# Mutating a minibinder against a limonene-1,2-epoxide hydrolase domain

A tyrosine, offering both an aromatic ring and a hydroxyl group, stands on a β-strand of this target, a limonene-1,2-epoxide hydrolase domain-containing protein from Sphingomonadaceae. All structures and binding effects here are model predictions, not experimental findings.

Target: MIDAEKIVRDFCAAWGEGKIEKPDPDIIASYFATEGEWHMWVPGQVVRGQKAIHAEVKRQREFSTFMECGIVKLVSAGLTVMTERLDYFTMHGVRVSHALVAVYDLDAEGKIVSWREYFDTADLGKQLGMKPEAVIAG

Starting minibinder, 74 residues: SEKEKEVVEIIKSFAKQVIKILEERGIVEDFAENAIKTMRRIIERNGDDNPEALEVLEDVEEKVKEIKKEKEES

Computed backbone of the complex, before any changes:
Amino acid sequence: MIDAEKIVRDFCAAWGEGKIEKPDPDIIASYFATEGEWHMWVPGQVVRGQKAIHAEVKRQREFSTFMECGIVKLVSAGLTVMTERLDYFTMHGVRVSHALVAVYDLDAEGKIVSWREYFDTADLGKQLGMKPEAVIAG
Amino acid sequence: SEKEKEVVEIIKSFAKQVIKILEERGIVEDFAENAIKTMRRIIERNGDDNPEALEVLEDVEEKVKEIKKEKEES
């Protein structure tokens, strides 16, 4: 039986802890189905496929340091998981606290087929001194 | 129950984000429908009767209808 909650908790932990080696693009990509999707902000940019997700993680590491992917609450319904998160990271040298809700749809093998993140881009832009669309673009 | 309270709290948090997104970026049909489906699935699969969580969902559905109507008239 797939433990969807454990998989998502482990996935979130793979992003953070302020360690220079995290997130490891190979490890992050391995959580996804081959054609899995990362909706980095909804509605908005979608990264489609394990290879593209690997590249996007590498790209984000060029300007971000991920300190904590904090799960505040987690609920699930079968292979669908929903988390309320409070993430801490730096982006372009600026420290941010980032509140969001994310939904994760897993397949029968426990791979992520859809990861969708919902957050206030205007708030993140204020912390960074950037327009919301520039934040997403990196 | 404790589980029912947890569901109410996370549904409230999600609903808040969905509504903020709709207000800031306008209605995108598939976005709102998918968000509502997700909330309903979570509520239904984590308890038989959670009227407080369903009320939050109903408020979101009503708000989506209001935003959609407003956009159609502009």

Each step mutates the reference, the best design so far. The first reference is the starting binder, which the model cannot place reliably on the target.

## Step 1: R41I and I42W

The pair R41I and I42W seems, by prediction, to hurt binding. Binder helix 2 trades a charged arginine for isoleucine and gains a bulky tryptophan next door. Neither version has a dependable pose, so contacts cannot explain the result.

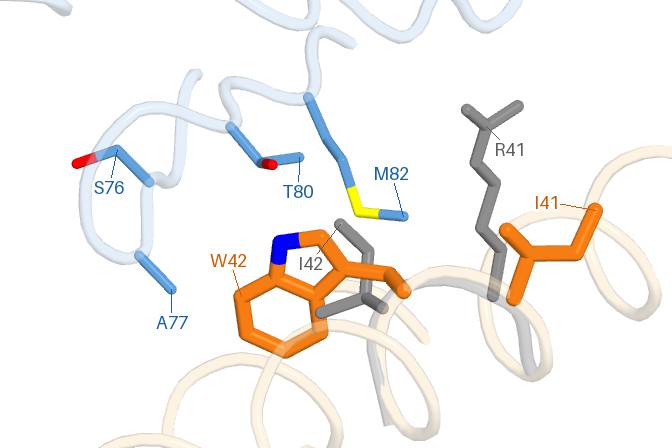
R41I and I42W near target Ser76, Ala77, Thr80 and Met82, with the old binder laid onto the new pose; old side chains are gray, new ones orange and target residues blue. Each close-up shows one of several predicted models, with close polar atoms joined by dashes; a bond that most other predictions lack is treated as absent in the text.

## Step 2: F14L

Compared with the reference, the binder carrying F14L shows little change in predicted affinity. An aromatic ring on helix 1 becomes a smaller aliphatic group, and placement stays uncertain.

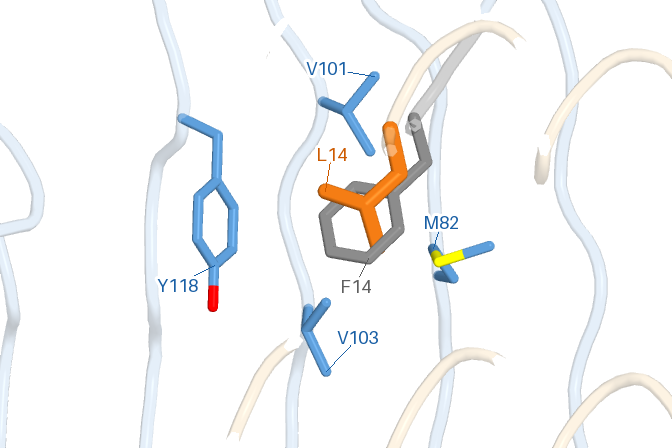
F14L with target Met82, Val101, Val103 and Tyr118.

## Step 3: R25Q

All told, the R25Q variant is expected to bind about as well as the reference. This binder loop position loses its positive charge but stays polar. No reliable pose emerges.

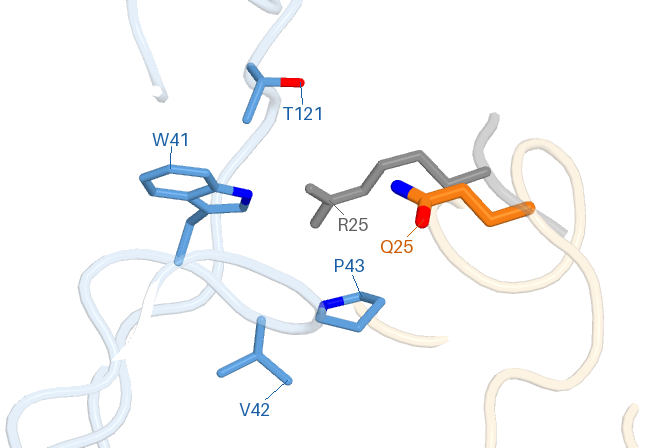
R25Q with target Trp41, Val42, Pro43 and Thr121.

## Step 4: E9P, S13V and N46W

Carrying E9P, S13V and N46W, the binder is predicted to attach less firmly. Proline and valine enter helix 1, and tryptophan enters a loop. Proline lacks the backbone NH that a helix uses for hydrogen bonding, but with the pose unresolved, any of the three could be responsible.

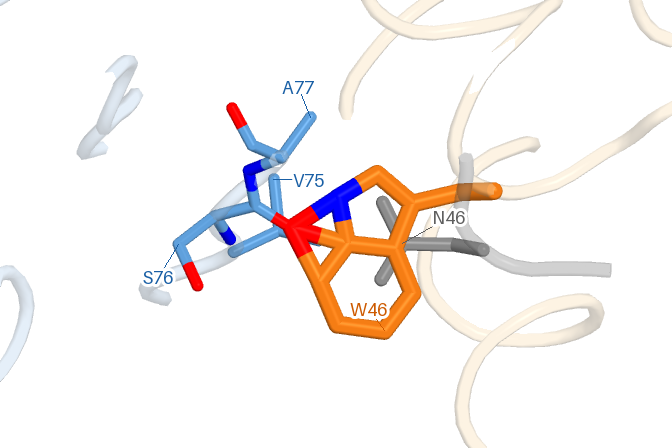
N46W with target Val75, Ser76 and Ala77.

## Step 5: F14W and R45Y

The model suggests that F14W with R45Y leaves binding roughly unchanged. A larger ring on helix 1 and a new one on helix 2 do not settle where the binder sits.

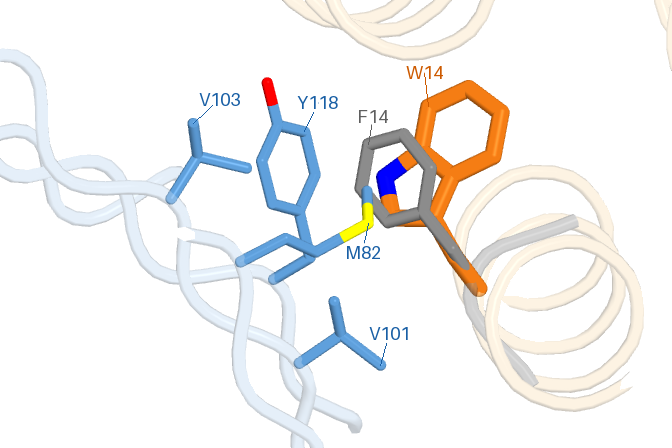
F14W with target Met82, Val101, Val103 and Tyr118.

## Step 6: V7Y and R25A

Together, V7Y and R25A appear to hurt predicted binding. Helix 1 gains a large aromatic side chain while the loop arginine shrinks to a methyl group. There are no trustworthy contacts to say why.

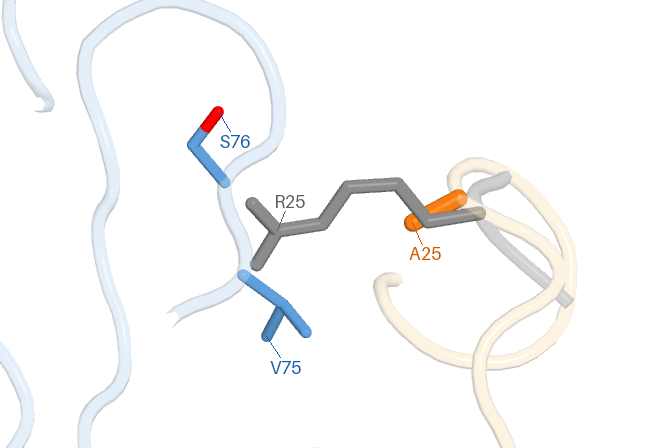
R25A with target Val75 and Ser76, the old binder laid onto the new pose.

## Step 7: E24Y

With E24Y, computed affinity is about that of the reference. Helix 1 exchanges an acid for an aromatic ring, and the pose remains doubtful. The starting binder is still the reference.

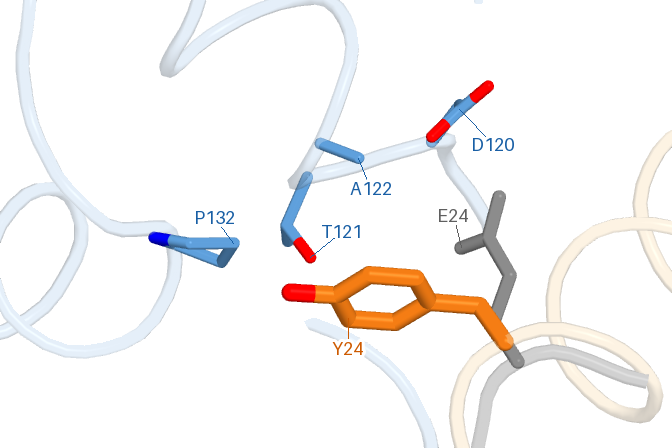
E24Y with target Asp120, Thr121, Ala122 and Pro132.

## Step 8: F31D

Overall, the F31D variant is predicted to bind more strongly, and it becomes the reference. The model now places the binder, with Asp31 of helix 2 against the target's loop residues Val42 and Pro43. Aspartate is no natural partner for these nonpolar side chains, so the benefit may come from removing a bulky ring that hindered docking.

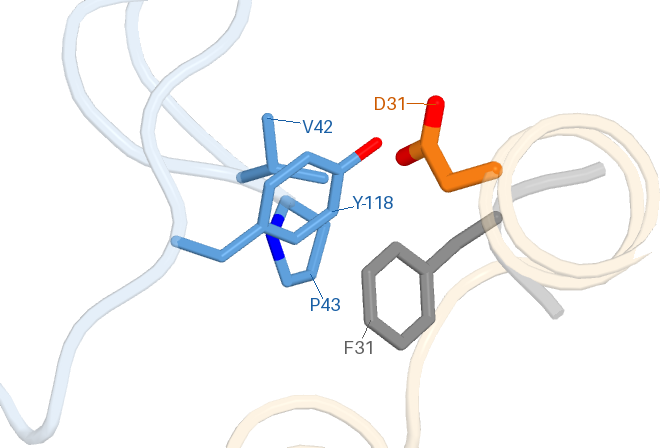
F31D with target Val42, Pro43 and Tyr118.

## Step 9: F14L

Carrying F14L, the new reference is expected to attach about as firmly as before, and Phe14 stays. That ring rests on the target's Met82, Val101, Val103 and Tyr118, a largely hydrophobic patch of sheet. Leucine no longer reaches Val103, while binder Ala35 settles against Tyr118. The patch apparently accepts either hydrophobic shape.

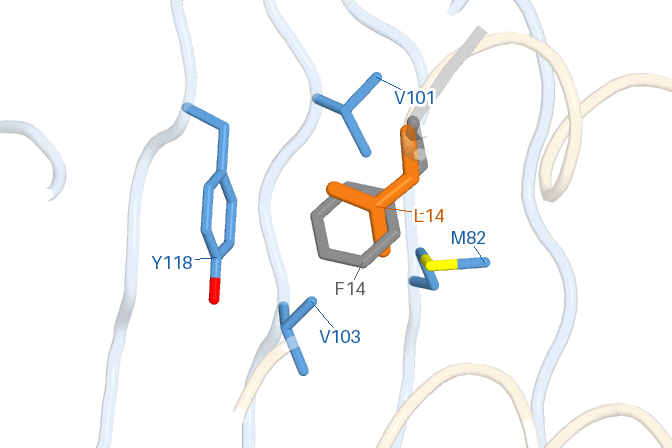
F14L with target Met82, Val101, Val103 and Tyr118.

## Step 10: F14H and Q17N

The modeled complex suggests that F14H with Q17N tightens binding greatly, and both are carried forward. Like leucine, binder His14 meets the target's Met82, Val101 and Tyr118 but not Val103. Binder Gln17 hydrogen-bonds to the backbone of target Asp120, whereas the shorter Asn17 bonds to the backbone of Tyr118 and also lies against that residue.

Elsewhere, binder Ser13 gains a hydrogen bond to target Glu84, and binder Arg41 loses its packing against target Thr80. The smaller side chains may seat helix 1 better on the sheet, but neither mutation can be credited alone.

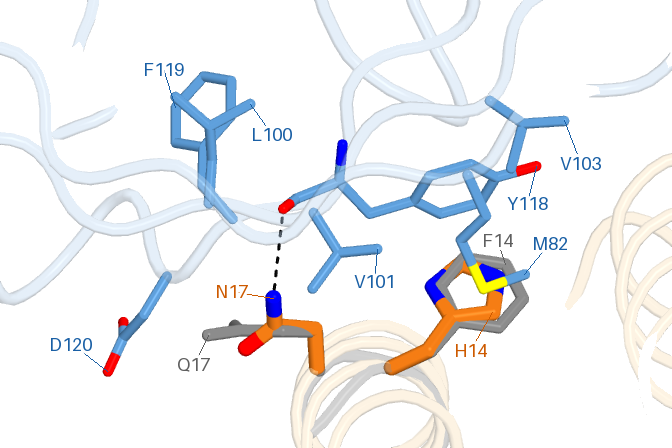
F14H and Q17N with target Met82, Val101, Val103, Tyr118, Phe119 and Asp120.

## Step 11: R25N, V28L and R41K

The combination of R25N, V28L and R41K seems to hurt binding in the model. In the binder's loop, Arg25 hydrogen-bonds to the backbone of target Val42 and leans on Pro43; Asn25 instead touches target Trp41. Binder Val28 also rests on Pro43, while Leu28 finds no lasting contact.

On helix 2, Lys41 keeps arginine's contact with target Ala77 and its hydrogen bond to Thr80, and adds packing there. The lost hold on the Val42–Pro43 loop is therefore the likelier cause.

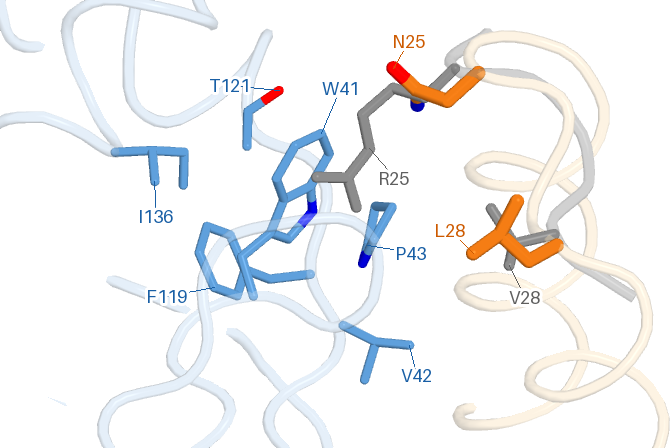
R25N and V28L with target Trp41, Val42, Pro43 and Thr121.

## Step 12: N17Q and R25Y

Relative to the reference, the binder carrying N17Q and R25Y shows a predicted loss of affinity. Gln17 touches the target's Tyr118 and Phe119 but lacks asparagine's backbone hydrogen bond. Tyr25 lies against target Trp41 and bonds to Thr121, giving up arginine's hold on Val42 and Pro43, and binder Val28 leaves Pro43 too. The new contacts apparently do not repay these losses, though the two mutations cannot be separated.

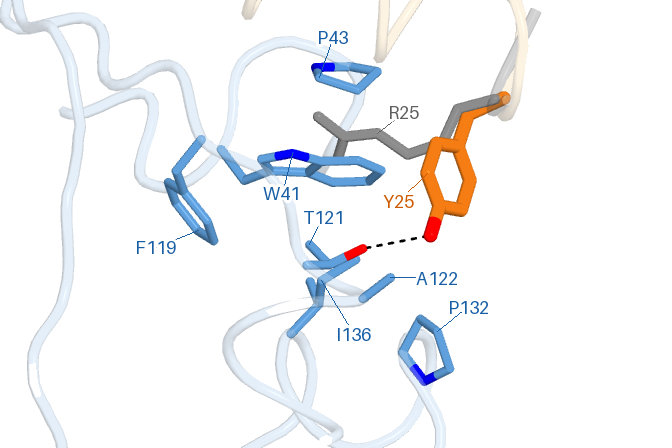
R25Y with target Trp41, Pro43, Phe119 and Thr121.

## Step 13: R45K and N46R

On balance, the variant with R45K and N46R is computed to bind more weakly. Local contacts persist: Lys45 on helix 2 still meets target Ala77, and Arg46 in the following loop still bonds to the backbone of target Ser76.

Farther away, binder Lys20 loses its salt bridge to target Asp120, binder Glu9 gains one to target Lys73, and binder Arg41 shifts its packing from Ala77 to Thr80. The lost bridge may matter, but the contacts give no clear explanation.

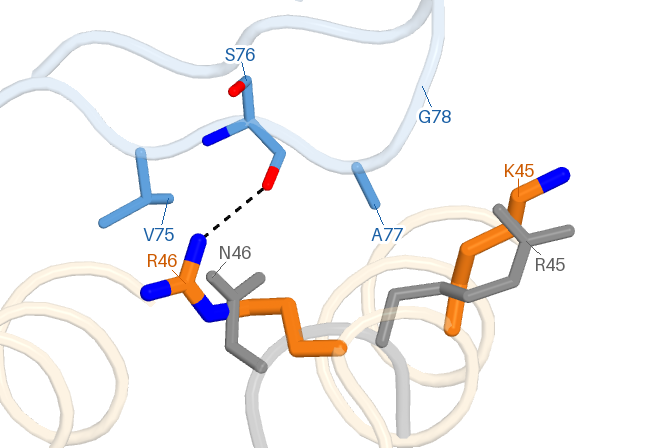
R45K and N46R with target Val75, Ser76, Ala77 and Gly78.

## Step 14: E6D and I10T

Carrying E6D and I10T on helix 1, the binder is expected to attach less firmly. Ile10 spreads across the target's Lys73, Val75, Met82, Thr83 and Glu84; the smaller, more polar Thr10 retains only Val75 and Met82. Asp6 gives up glutamate's contact with Val75 for packing and a salt bridge with Lys73, while binder Val7 reaches Val75. The reduced hydrophobic cover probably outweighs the new charge pair.

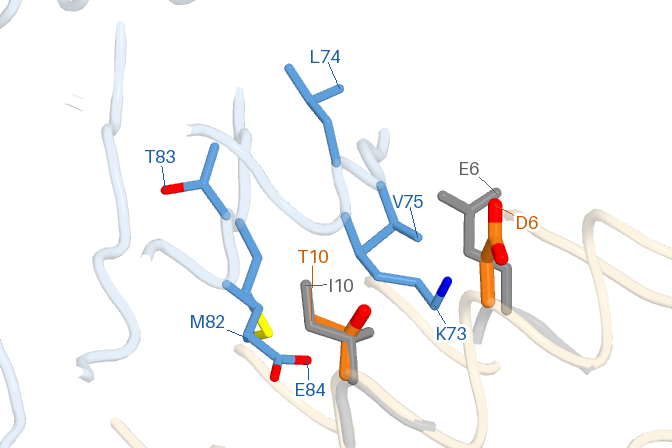
E6D and I10T with target Lys73, Val75, Met82, Thr83 and Glu84.

## Step 15: E6A and E24I

The model suggests that E6A with E24I loosens binding. Binder Glu6 rests on target Val75, whereas Ala6 only grazes Lys73 and Val75. Ile24 removes a negative charge near target Asp120 but makes no stable contact itself. Binder Glu9 gains a salt bridge to Lys73, and binder Ile11 leaves target Met82. Lost packing plausibly costs more than the better charge arrangement returns.

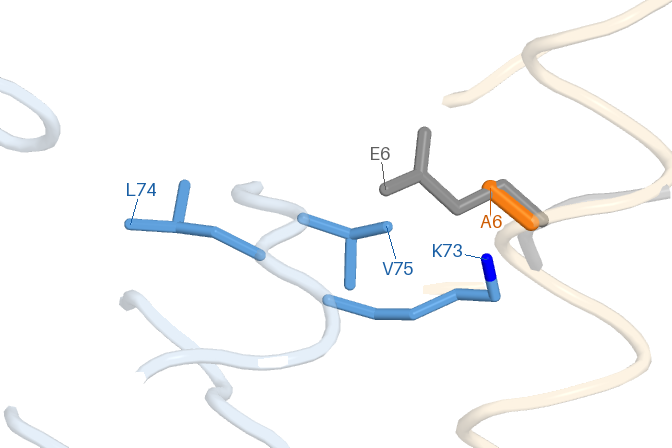
E6A with target Lys73, Leu74 and Val75.

## Step 16: K20R, A35E and R41K

Together, K20R, A35E and R41K seem to help predicted binding, and all three are kept. On helix 1, Arg20 preserves lysine's packing and salt bridge with target Asp120, and adds a hydrogen bond to the backbone of Phe119. On helix 2, Ala35 only brushes target Tyr118; Glu35 lies against it, hydrogen-bonds to it and forms a salt bridge with target Arg116.

Lys41 behaves as in step 11, where the outcome was the opposite, so the new polar contacts are the likelier source of the gain. Meanwhile, binder Ile10 trades target Lys73 for Val101, binder Glu24 is no longer close to Asp120, and binder Val28 leaves Pro43.

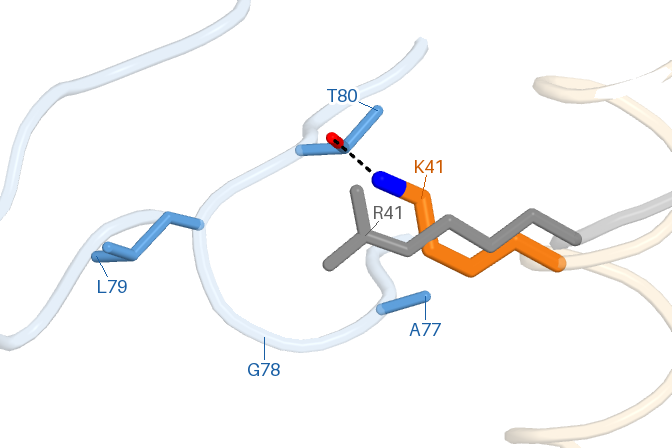
R41K with target Ala77, Gly78, Leu79 and Thr80.

## The resulting binder

The best design overall carries F14H, Q17N, K20R, F31D, A35E and R41K. It is predicted to bind far better than the start, with a confidently modeled interface.

Final sequence: SEKEKEVVEIIKSHAKNVIRILEERGIVEDDAENEIKTMRKIIERNGDDNPEALEVLEDVEEKVKEIKKEKEES

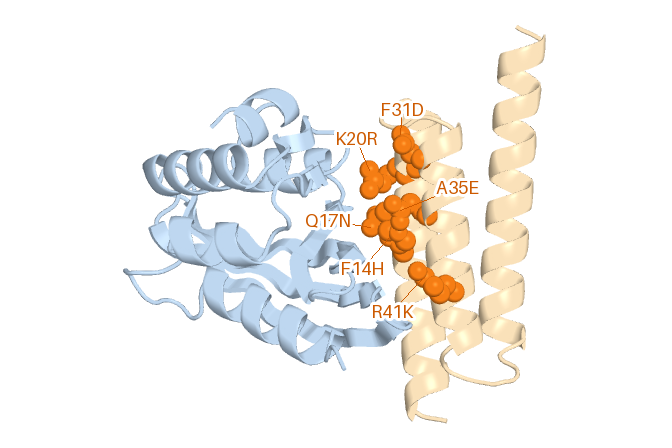
The whole final complex, with the target pale blue, the binder pale orange and side chains that differ from the start as orange spheres.

## What this target wants

The predictions favor two helices laid across the target's sheet and gathered around its Tyr118, which meets binder His14, Asn17, Val18, Ile21 and Glu35. Hydrophobic side chains at binder positions 10 and 42 cover the target's Val75 and Met82, and Ile21 also reaches Val42 and Pro43. A compact ring at 14 works well alongside a short amide at 17 that bonds to Tyr118's backbone.

Around this core, the model favors complementary polar groups: binder Arg20 for target Asp120, Glu35 and Thr38 for Arg116, Lys41 for Thr80, and Asn46 for the backbone of Ser76. Position 6 seems to need enough length to reach target Val75, and position 31 does better with aspartate than phenylalanine.

The predictions argue against shrinking binder Ile10 or Glu6, lengthening Asn17, or replacing Arg25 once the binder is docked, although each was tested only alongside other mutations. They also show that a new salt bridge to target Lys73 is no guarantee of improvement.